Mutations in a nanobody against a bacterial phage-related protein

The nanobody covered a surface of its target, a bacterial phage-related protein or one domain of it, made up of a short strand, a positively charged loop and neighbouring helices. The structures were all predicted, and the effect of each mutation came from comparing modelled interfaces rather than from measurement.

Target sequence: MGKYIVLYYRDYKGKSEVLNFILKANEPCQAKIFNQIDHLKEYGLSGHNPSLRKLSGTPLWEARILGKDNIRLFCATIDSKVVIFHVFFKKRQKTPSQEISIALIRYKDLVDR

Starting nanobody: QVQLQESGGGLVQAGGSLRLSCAASGNTLSNMLTGWYRQAPGKEREFVAGINEGYTTYADSVKGRFTISRDNAKNTVYLQMNSLKPEDTAVYYCAAAYLLELPFYWGQGTQVTVSS

A model of the two together, with the target as the first chain:
Amino acid sequence: MGKYIVLYYRDYKGKSEVLNFILKANEPCQAKIFNQIDHLKEYGLSGHNPSLRKLSGTPLWEARILGKDNIRLFCATIDSKVVIFHVFFKKRQKTPSQEISIALIRYKDLVDR
Amino acid sequence: QVQLQESGGGLVQAGGSLRLSCAASGNTLSNMLTGWYRQAPGKEREFVAGINEGYTTYADSVKGRFTISRDNAKNTVYLQMNSLKPEDTAVYYCAAAYLLELPFYWGQGTQVTVSS
């Protein structure tokens, strides 16, 4: 039914730290992540969605998943597909530059293939 | 739609081994993320092991002792549990999902009891 394919980043060996995070999350967190992914499948990356924002100076979008445990997804569109490069718990008000760097490294790895 | 049925649970002494099976019907597991979760009384259900397209991942508490595998011809996922400990006592659930979709499909669970 969704209009967009959503993928999670995999390294050369097929390993996905994004998938591992999702599998190990508790049930309420999993449900919230899958709901956001369902929205991405239906609408893609758009500035009209208040849970999404473009990270200036990068190809990345941030999806915010609010609740008891705040979760962030870093995503980008590549070849008409939405790729999730990173997922993490947001424990401070500011997104640490380390988390952005992880996503950018994975983005560069995928586009340089 | 997929239906999942676990088997292979039981009582085992500490240090022993069990192999759990999860047989699927209604769809093929090769198209799905599949895995095992467990729940001890009074605790939240926790991840044990998962397999997707040959990639496997494990909870830290079971790494090196448990092995997940899949037999596509039998449409069955296995959990080989070695060096069992009393803290592995739980109901073990097979789970499956199409990638990045809800809901998870769950089996009814199989009891594993590890005695000292």

Residues are numbered sequentially along each chain, without an antibody numbering scheme. At the outset, the binder's CDR2 lay against target Tyr8, Arg10, Lys15 and Asn20, while CDR1 and the framework met the helix carrying Leu23. CDR3 reached from the target's strand to Phe34, Ile37 and Lys41. Each design was compared with its parent, the best design up to that point.

Design 1. Mutating leucine 99 to glutamate in the binder's CDR3 was predicted to favor binding. Leucine had only packed against target Tyr8. Glutamate kept that packing and added a backbone hydrogen bond with Tyr8 and a salt bridge to target Arg10, suggesting that a polar residue suited this spot. This design became the parent.

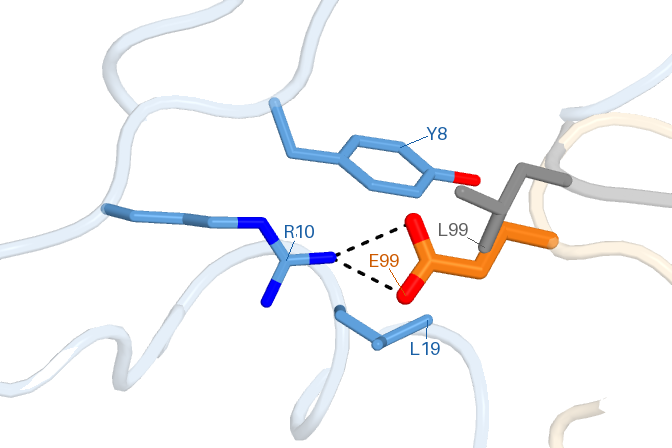
Leucine 99 to glutamate beside target Tyr8 and Arg10, with the old side chain gray, the new one orange and target residues blue. Throughout, dashed lines are the polar contacts of just the one model drawn; the text follows the consensus of the predictions, so the two can differ.

Design 2. With tyrosine 55 changed to phenylalanine in CDR2, the target was predicted to be engaged less well than by the parent. Tyrosine had rested on target Gly14 and Lys15 and hydrogen-bonded to Asn20. Phenylalanine lay against Lys13 and Gly14 with no hydrogen bond, which probably made it a poorer partner for this polar loop. The mutation was dropped.

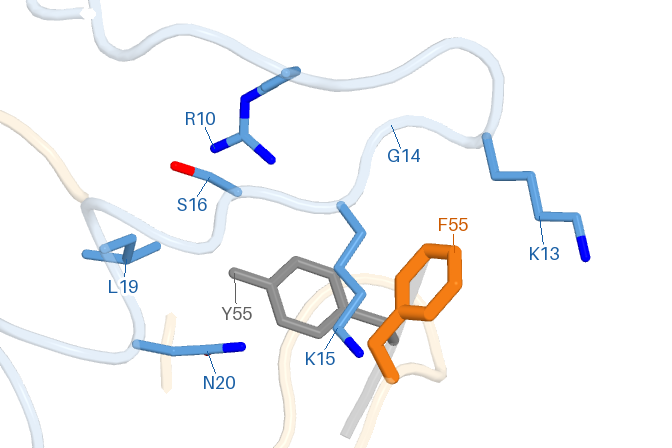
Tyrosine 55 to phenylalanine near target Lys13, Gly14, Lys15 and Asn20.

Design 3. Threonine 57 to aspartate in CDR2 was flagged for a large predicted affinity loss. Threonine had both packed against and hydrogen-bonded to target Asn20. Aspartate traded this for a salt bridge to target Lys24, while binder Tyr55 settled against Asn20. The charge pair apparently could not replace threonine's fit, and the parent stayed.

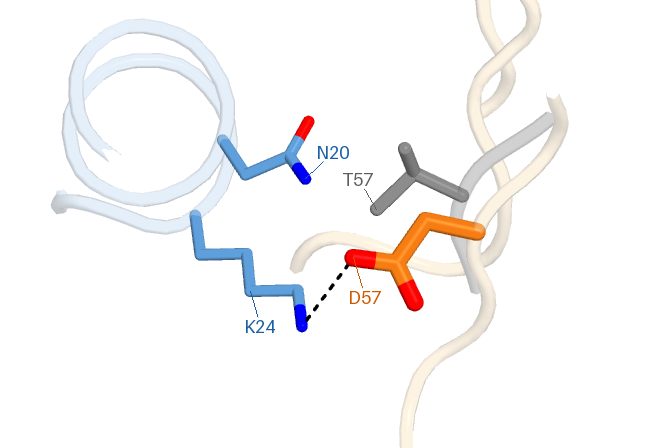
Threonine 57 to aspartate with target Asn20 and Lys24.

Design 4. Leucine 33 to isoleucine in CDR1, together with glutamate 53 to aspartate and tyrosine 55 to asparagine in CDR2, favored binding in the prediction. Ile33 kept the packing on target Leu19 and Leu23, and neither acid at 53 made a lasting contact. Asn55 stayed against target Lys15 and hydrogen-bonded to the Gly14 backbone instead of Asn20. Binder Asn52 gained a hydrogen bond to target Arg10 and packing on Leu19, while binder Thr57 lost its bond to Asn20. No single mutation could be credited, and all three passed into the new parent.

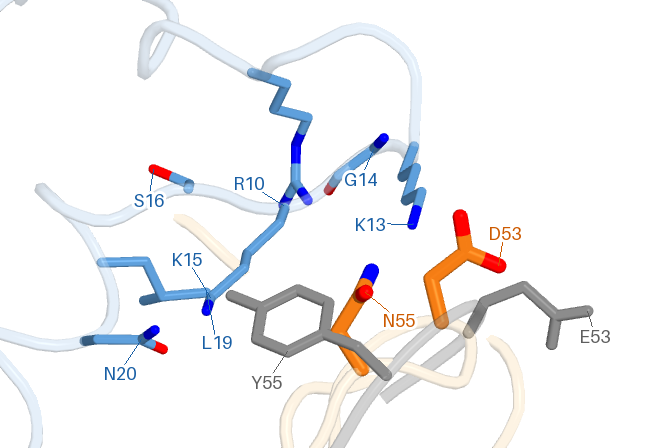
Tyrosine 55 to asparagine and glutamate 53 to aspartate near target Arg10, Gly14, Lys15 and Asn20.

Design 5. With asparagine 55 to tyrosine, threonine 57 to tryptophan and tyrosine 58 to threonine in CDR2, modelled engagement was far worse than the parent's. Tyr55 hydrogen-bonded to target Lys15 in place of Gly14, Trp57 spread from target Asn20 onto Leu19 and Leu23, and position 58 still only grazed Lys24. Binder Asn52 lost its bond to target Arg10. The large rings may have crowded CDR2, but the cause was not isolated. None was kept.

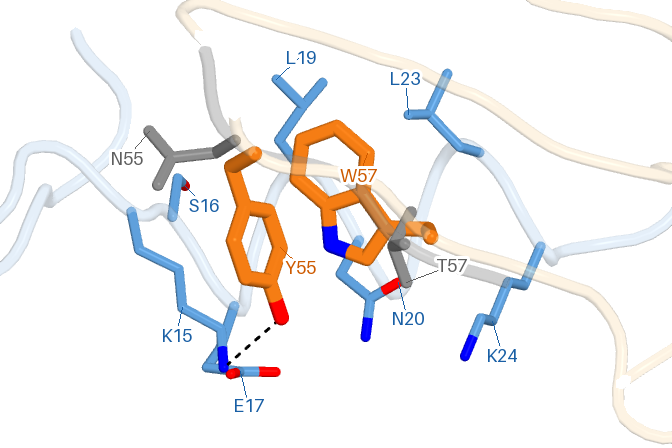
Threonine 57 to tryptophan and asparagine 55 to tyrosine near target Lys15, Leu19, Asn20 and Leu23.

Design 6. Asparagine 55 to tyrosine, threonine 57 to histidine and glutamate 99 to aspartate together raised a flag for a large predicted affinity loss. In the parent, these positions had met target Gly14 and Lys15, Asn20, and Tyr8 and Arg10, respectively. The mutant could not be placed reliably on the target, so its contacts offered no explanation. It was set aside.

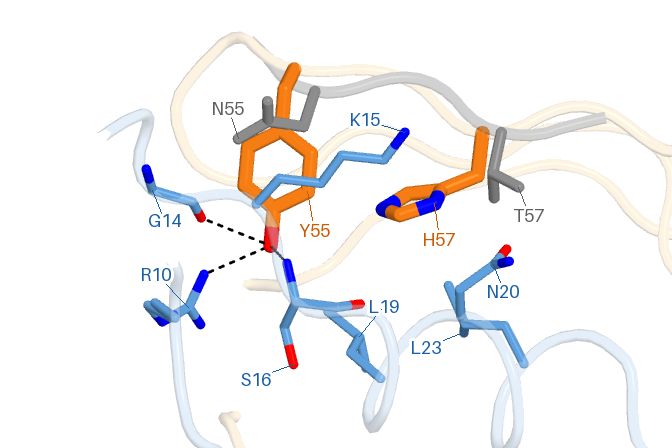
Asparagine 55 to tyrosine and threonine 57 to histidine with target Gly14, Lys15 and Asn20.

Design 7. Asparagine 52 to alanine in CDR2, with leucine 102 to methionine and phenylalanine 104 to methionine in CDR3, was computed to disfavor binding strongly. Ala52 lost target Arg10 and Leu19, and Met104 lost Leu23, while Met102 still packed on Phe34. Binder Asn55 moved from target Gly14 and Lys15 to Ser16 and Asn20. The lost contacts at 52 and 104 could each have contributed, and the set was discarded.

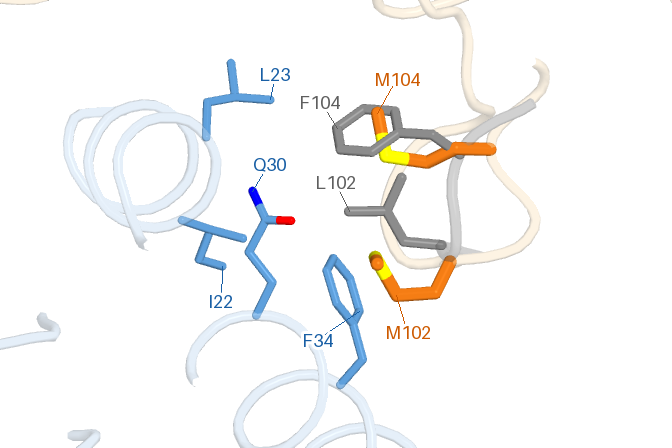
Leucine 102 to methionine and phenylalanine 104 to methionine near target Leu23, Gln30 and Phe34.

Design 8. With threonine 57 to aspartate made in the current parent, the target was expected to be engaged far less well. Aspartate kept the packing on target Asn20 and paired with Lys24, but the hydrogen bonds from binder Tyr37 to target Gln30 and from binder Asn52 to target Arg10 disappeared. The salt bridge seemed to come at a cost elsewhere, and threonine remained.

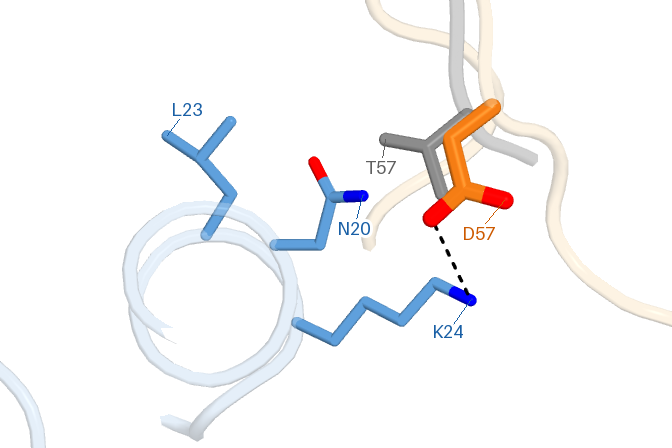
Threonine 57 to aspartate beside target Asn20, Leu23 and Lys24.

Design 9. The flag on isoleucine 33 to asparagine in CDR1 was a large predicted affinity loss. Isoleucine had covered target Leu19 and Leu23, whereas asparagine touched only Leu19. Binder Tyr37 lost its bond to target Gln30, although binder Thr57 regained one to Asn20. A polar amide was probably a poor match for these leucines, and isoleucine stayed.

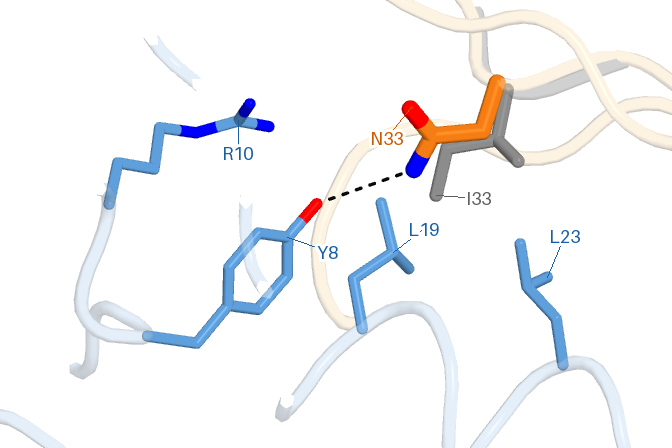
Isoleucine 33 to asparagine with target Leu19 and Leu23.

Design 10. Glutamate 101 to aspartate, leucine 102 to glycine and phenylalanine 104 to tryptophan in CDR3 were predicted to disfavor binding. Glu101 had only brushed target Lys41; Asp101 formed a salt bridge with it and touched Phe34, but sat near the like-charged Asp38. Gly102 gave up target Phe34, while Trp104 stayed on Leu23. The binder shifted, and its Tyr37 lost the bonds to target Leu23 and Gln30. Repulsion, lost packing or the shift could have been responsible. The parent was unchanged.

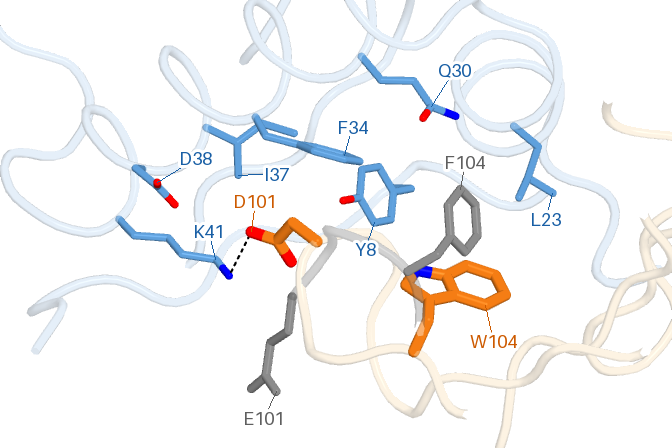
Glutamate 101 to aspartate and phenylalanine 104 to tryptophan near target Leu23, Phe34, Asp38 and Lys41.

Design 11. With threonine 57 changed to serine, predicted engagement fell below the parent's. Threonine had packed on target Asn20, while serine only skimmed Asn20 and Lys24. Serine keeps the hydroxyl but lacks the methyl group, so the loss pointed to packing. It was not adopted.

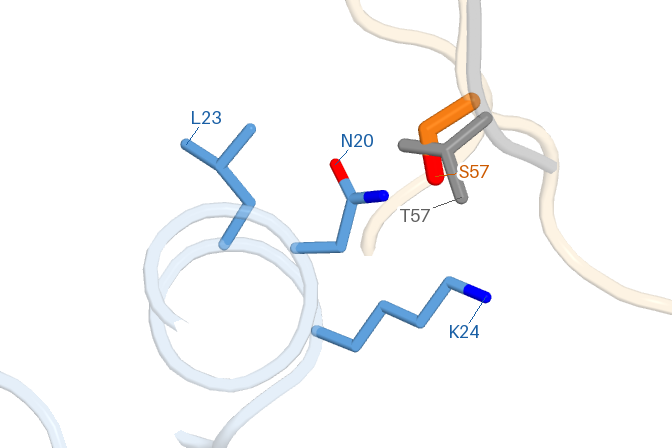
Threonine 57 to serine near target Asn20 and Lys24.

Design 12. Threonine 57 to valine was flagged as likely to leave modelled affinity about unchanged. Valine, similarly branched but without a hydroxyl, packed on target Asn20 as threonine had. Taken with the serine result, this suggested that shape mattered more here than hydrogen bonding. The parent kept threonine.

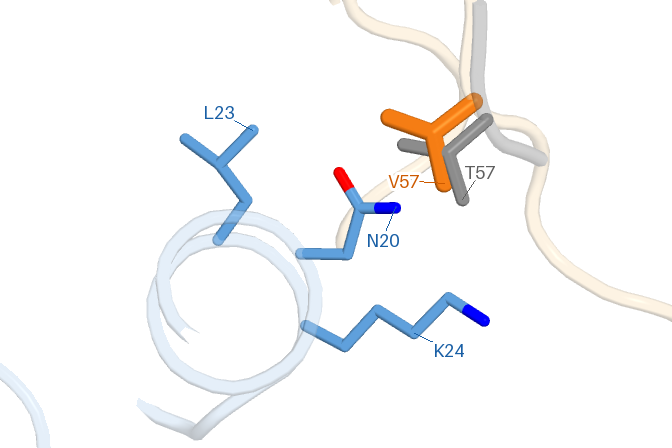
Threonine 57 to valine near target Asn20 and Leu23.

Design 13. Glutamate 99 to glutamine in CDR3 had a roughly neutral predicted influence on binding. Packing on target Tyr8 and the salt bridge to Arg10 gave way to a hydrogen bond with Tyr8. Binder Asp53 took up a salt bridge to Arg10 as binder Asn52 let go of it, which may have compensated. The charge at 99 thus appeared dispensable, though glutamate was retained.

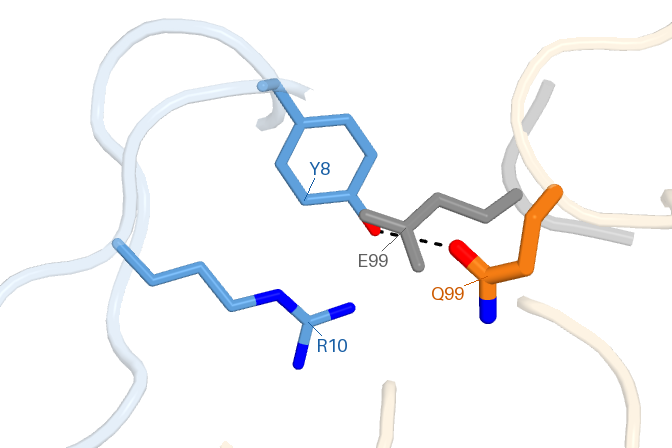
Glutamate 99 to glutamine with target Tyr8 and Arg10.

Design 14. With asparagine 55 changed to histidine, the target was predicted to be engaged about as well as by the parent. The hydrogen bond moved from the backbone of target Gly14 to that of Lys13, and the ring lay along Lys13, Gly14 and Lys15. Either polar side chain seemed able to hold this loop. Asparagine stayed.

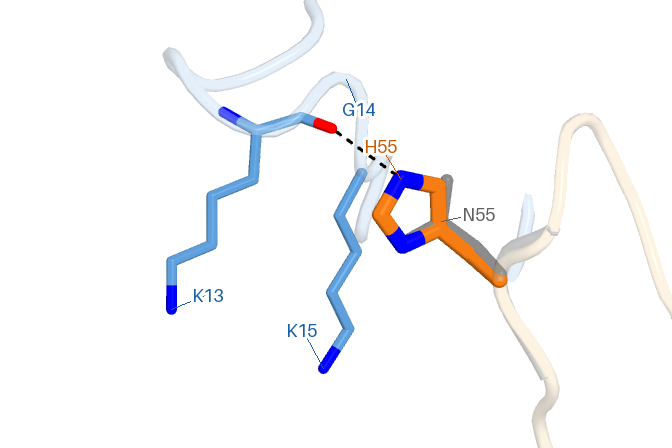
Asparagine 55 to histidine along target Lys13, Gly14 and Lys15.

Design 15. Asparagine 52 to lysine, tyrosine 58 to phenylalanine and leucine 102 to valine drew a flag for a large computed affinity loss. Lys52 lost the hydrogen bond to target Arg10 and the packing on Leu19, and put a positive charge near Arg10. Phe58 still grazed target Lys24, and Val102 still met Phe34. Repulsion was a plausible cause, though lysine was never tried alone. None was carried forward.

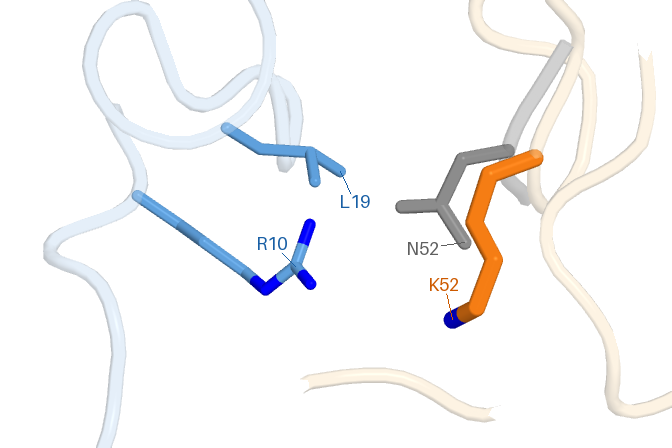
Asparagine 52 to lysine near target Arg10 and Leu19.

Design 16. Asparagine 52 to tyrosine in CDR2 was predicted to favor binding. Asparagine had bonded to target Arg10 and touched Leu19. Tyrosine packed across Leu19, Asn20 and Leu23 and hydrogen-bonded to Asn20 and the Ser16 backbone. Binder Asp53 now paired with target Arg10, while binder Asn55 and Thr57 gained hydrogen bonds to the target's Lys13 backbone and Lys24, respectively. A ring with a polar tip appeared to suit this partly nonpolar helix face, and the design became the parent.

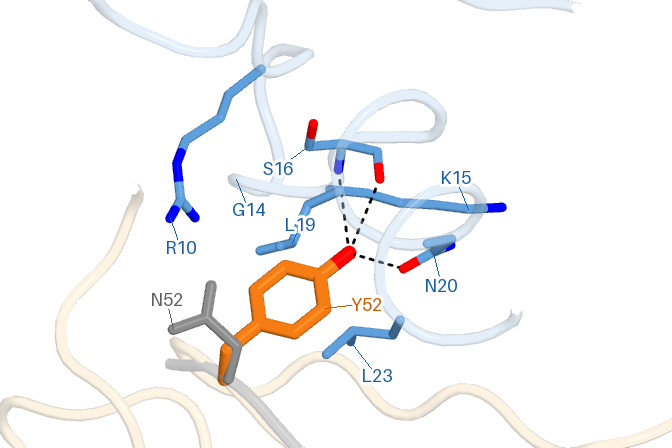
Asparagine 52 to tyrosine with target Ser16, Leu19, Asn20 and Leu23.

Design 17. With threonine 57 to aspartate added to this parent, modelled engagement was worse. Packing on target Asn20 persisted, and the hydrogen bond to Lys24 became a salt bridge. The contacts alone did not explain the loss, though stripping water from a carboxylate may have cost more than the pairing returned. Threonine was kept.

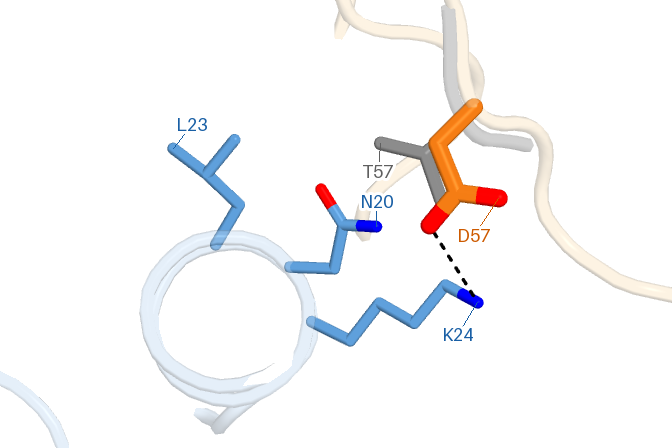
Threonine 57 to aspartate against target Asn20 and Lys24.

Design 18. Threonine 57 to aspartate, proline 103 to arginine and phenylalanine 104 to leucine were flagged for a large predicted affinity loss. Asp57 again paired with target Lys24, position 103 remained out of steady contact, and Leu104 met target Phe34 instead of Leu23. Binder Leu100 lost its packing on target Val6 and Tyr8, and binder Tyr52 its packing on Asn20. The CDR3 mutations may have compounded the cost of aspartate, and the set was dropped.

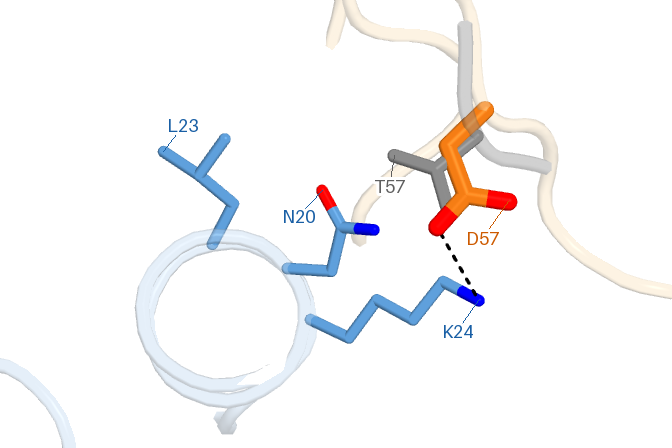
Threonine 57 to aspartate near target Asn20, Leu23 and Lys24.

The best design overall was design 16, carrying Ile33, Tyr52, Asp53, Asn55 and Glu99. It was predicted to bind far better than the starting nanobody, with a confidently modelled interface.

Final nanobody: QVQLQESGGGLVQAGGSLRLSCAASGNTLSNMITGWYRQAPGKEREFVAGIYDGNTTYADSVKGRFTISRDNAKNTVYLQMNSLKPEDTAVYYCAAAYELELPFYWGQGTQVTVSS

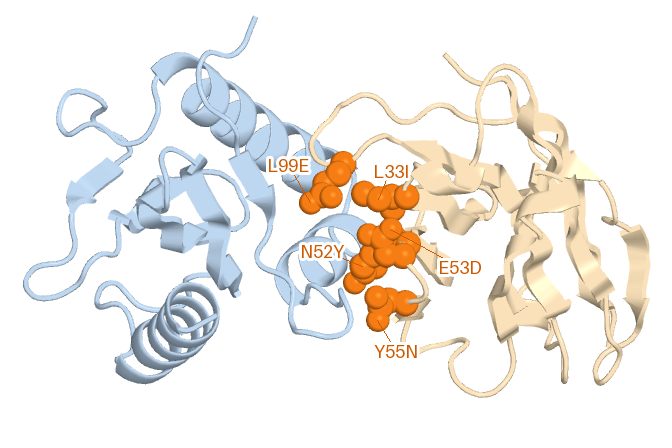
The final complex, with the target pale blue, the binder pale orange and side chains that differ from the start shown as orange spheres.

Against this target, the predictions favored covering Leu19 and Leu23 with a nonpolar side chain at binder position 33 and a tyrosine at 52, which also bonded to target Ser16 and Asn20. They favored a small branched residue at 57, threonine or valine, against target Asn20, and a hydrogen-bonding residue at 55, such as asparagine or histidine, along the target's Lys13 to Lys15 loop. Glutamate or glutamine suited position 99 beside target Tyr8, with an acid at 99 or 53 pairing with target Arg10.

The remaining contacts were never tested singly. Binder Leu100 packed on target Val6, Tyr8 and Ile37, binder Leu102 on Phe34, and binder Phe104 on Leu23. In the framework, Tyr37 bonded to target Leu23 and Gln30, Phe47 packed on Leu23 and Lys24, and Arg45 paired with Glu27.

The predictions argued most consistently against aspartate at binder position 57, despite its salt bridge to target Lys24. They also disfavored serine there, asparagine at 33 and phenylalanine at 55. Combined mutations gave less certain warnings against large rings at 57, a positive charge near target Arg10, and giving up CDR3's packing on target Leu23 or Phe34.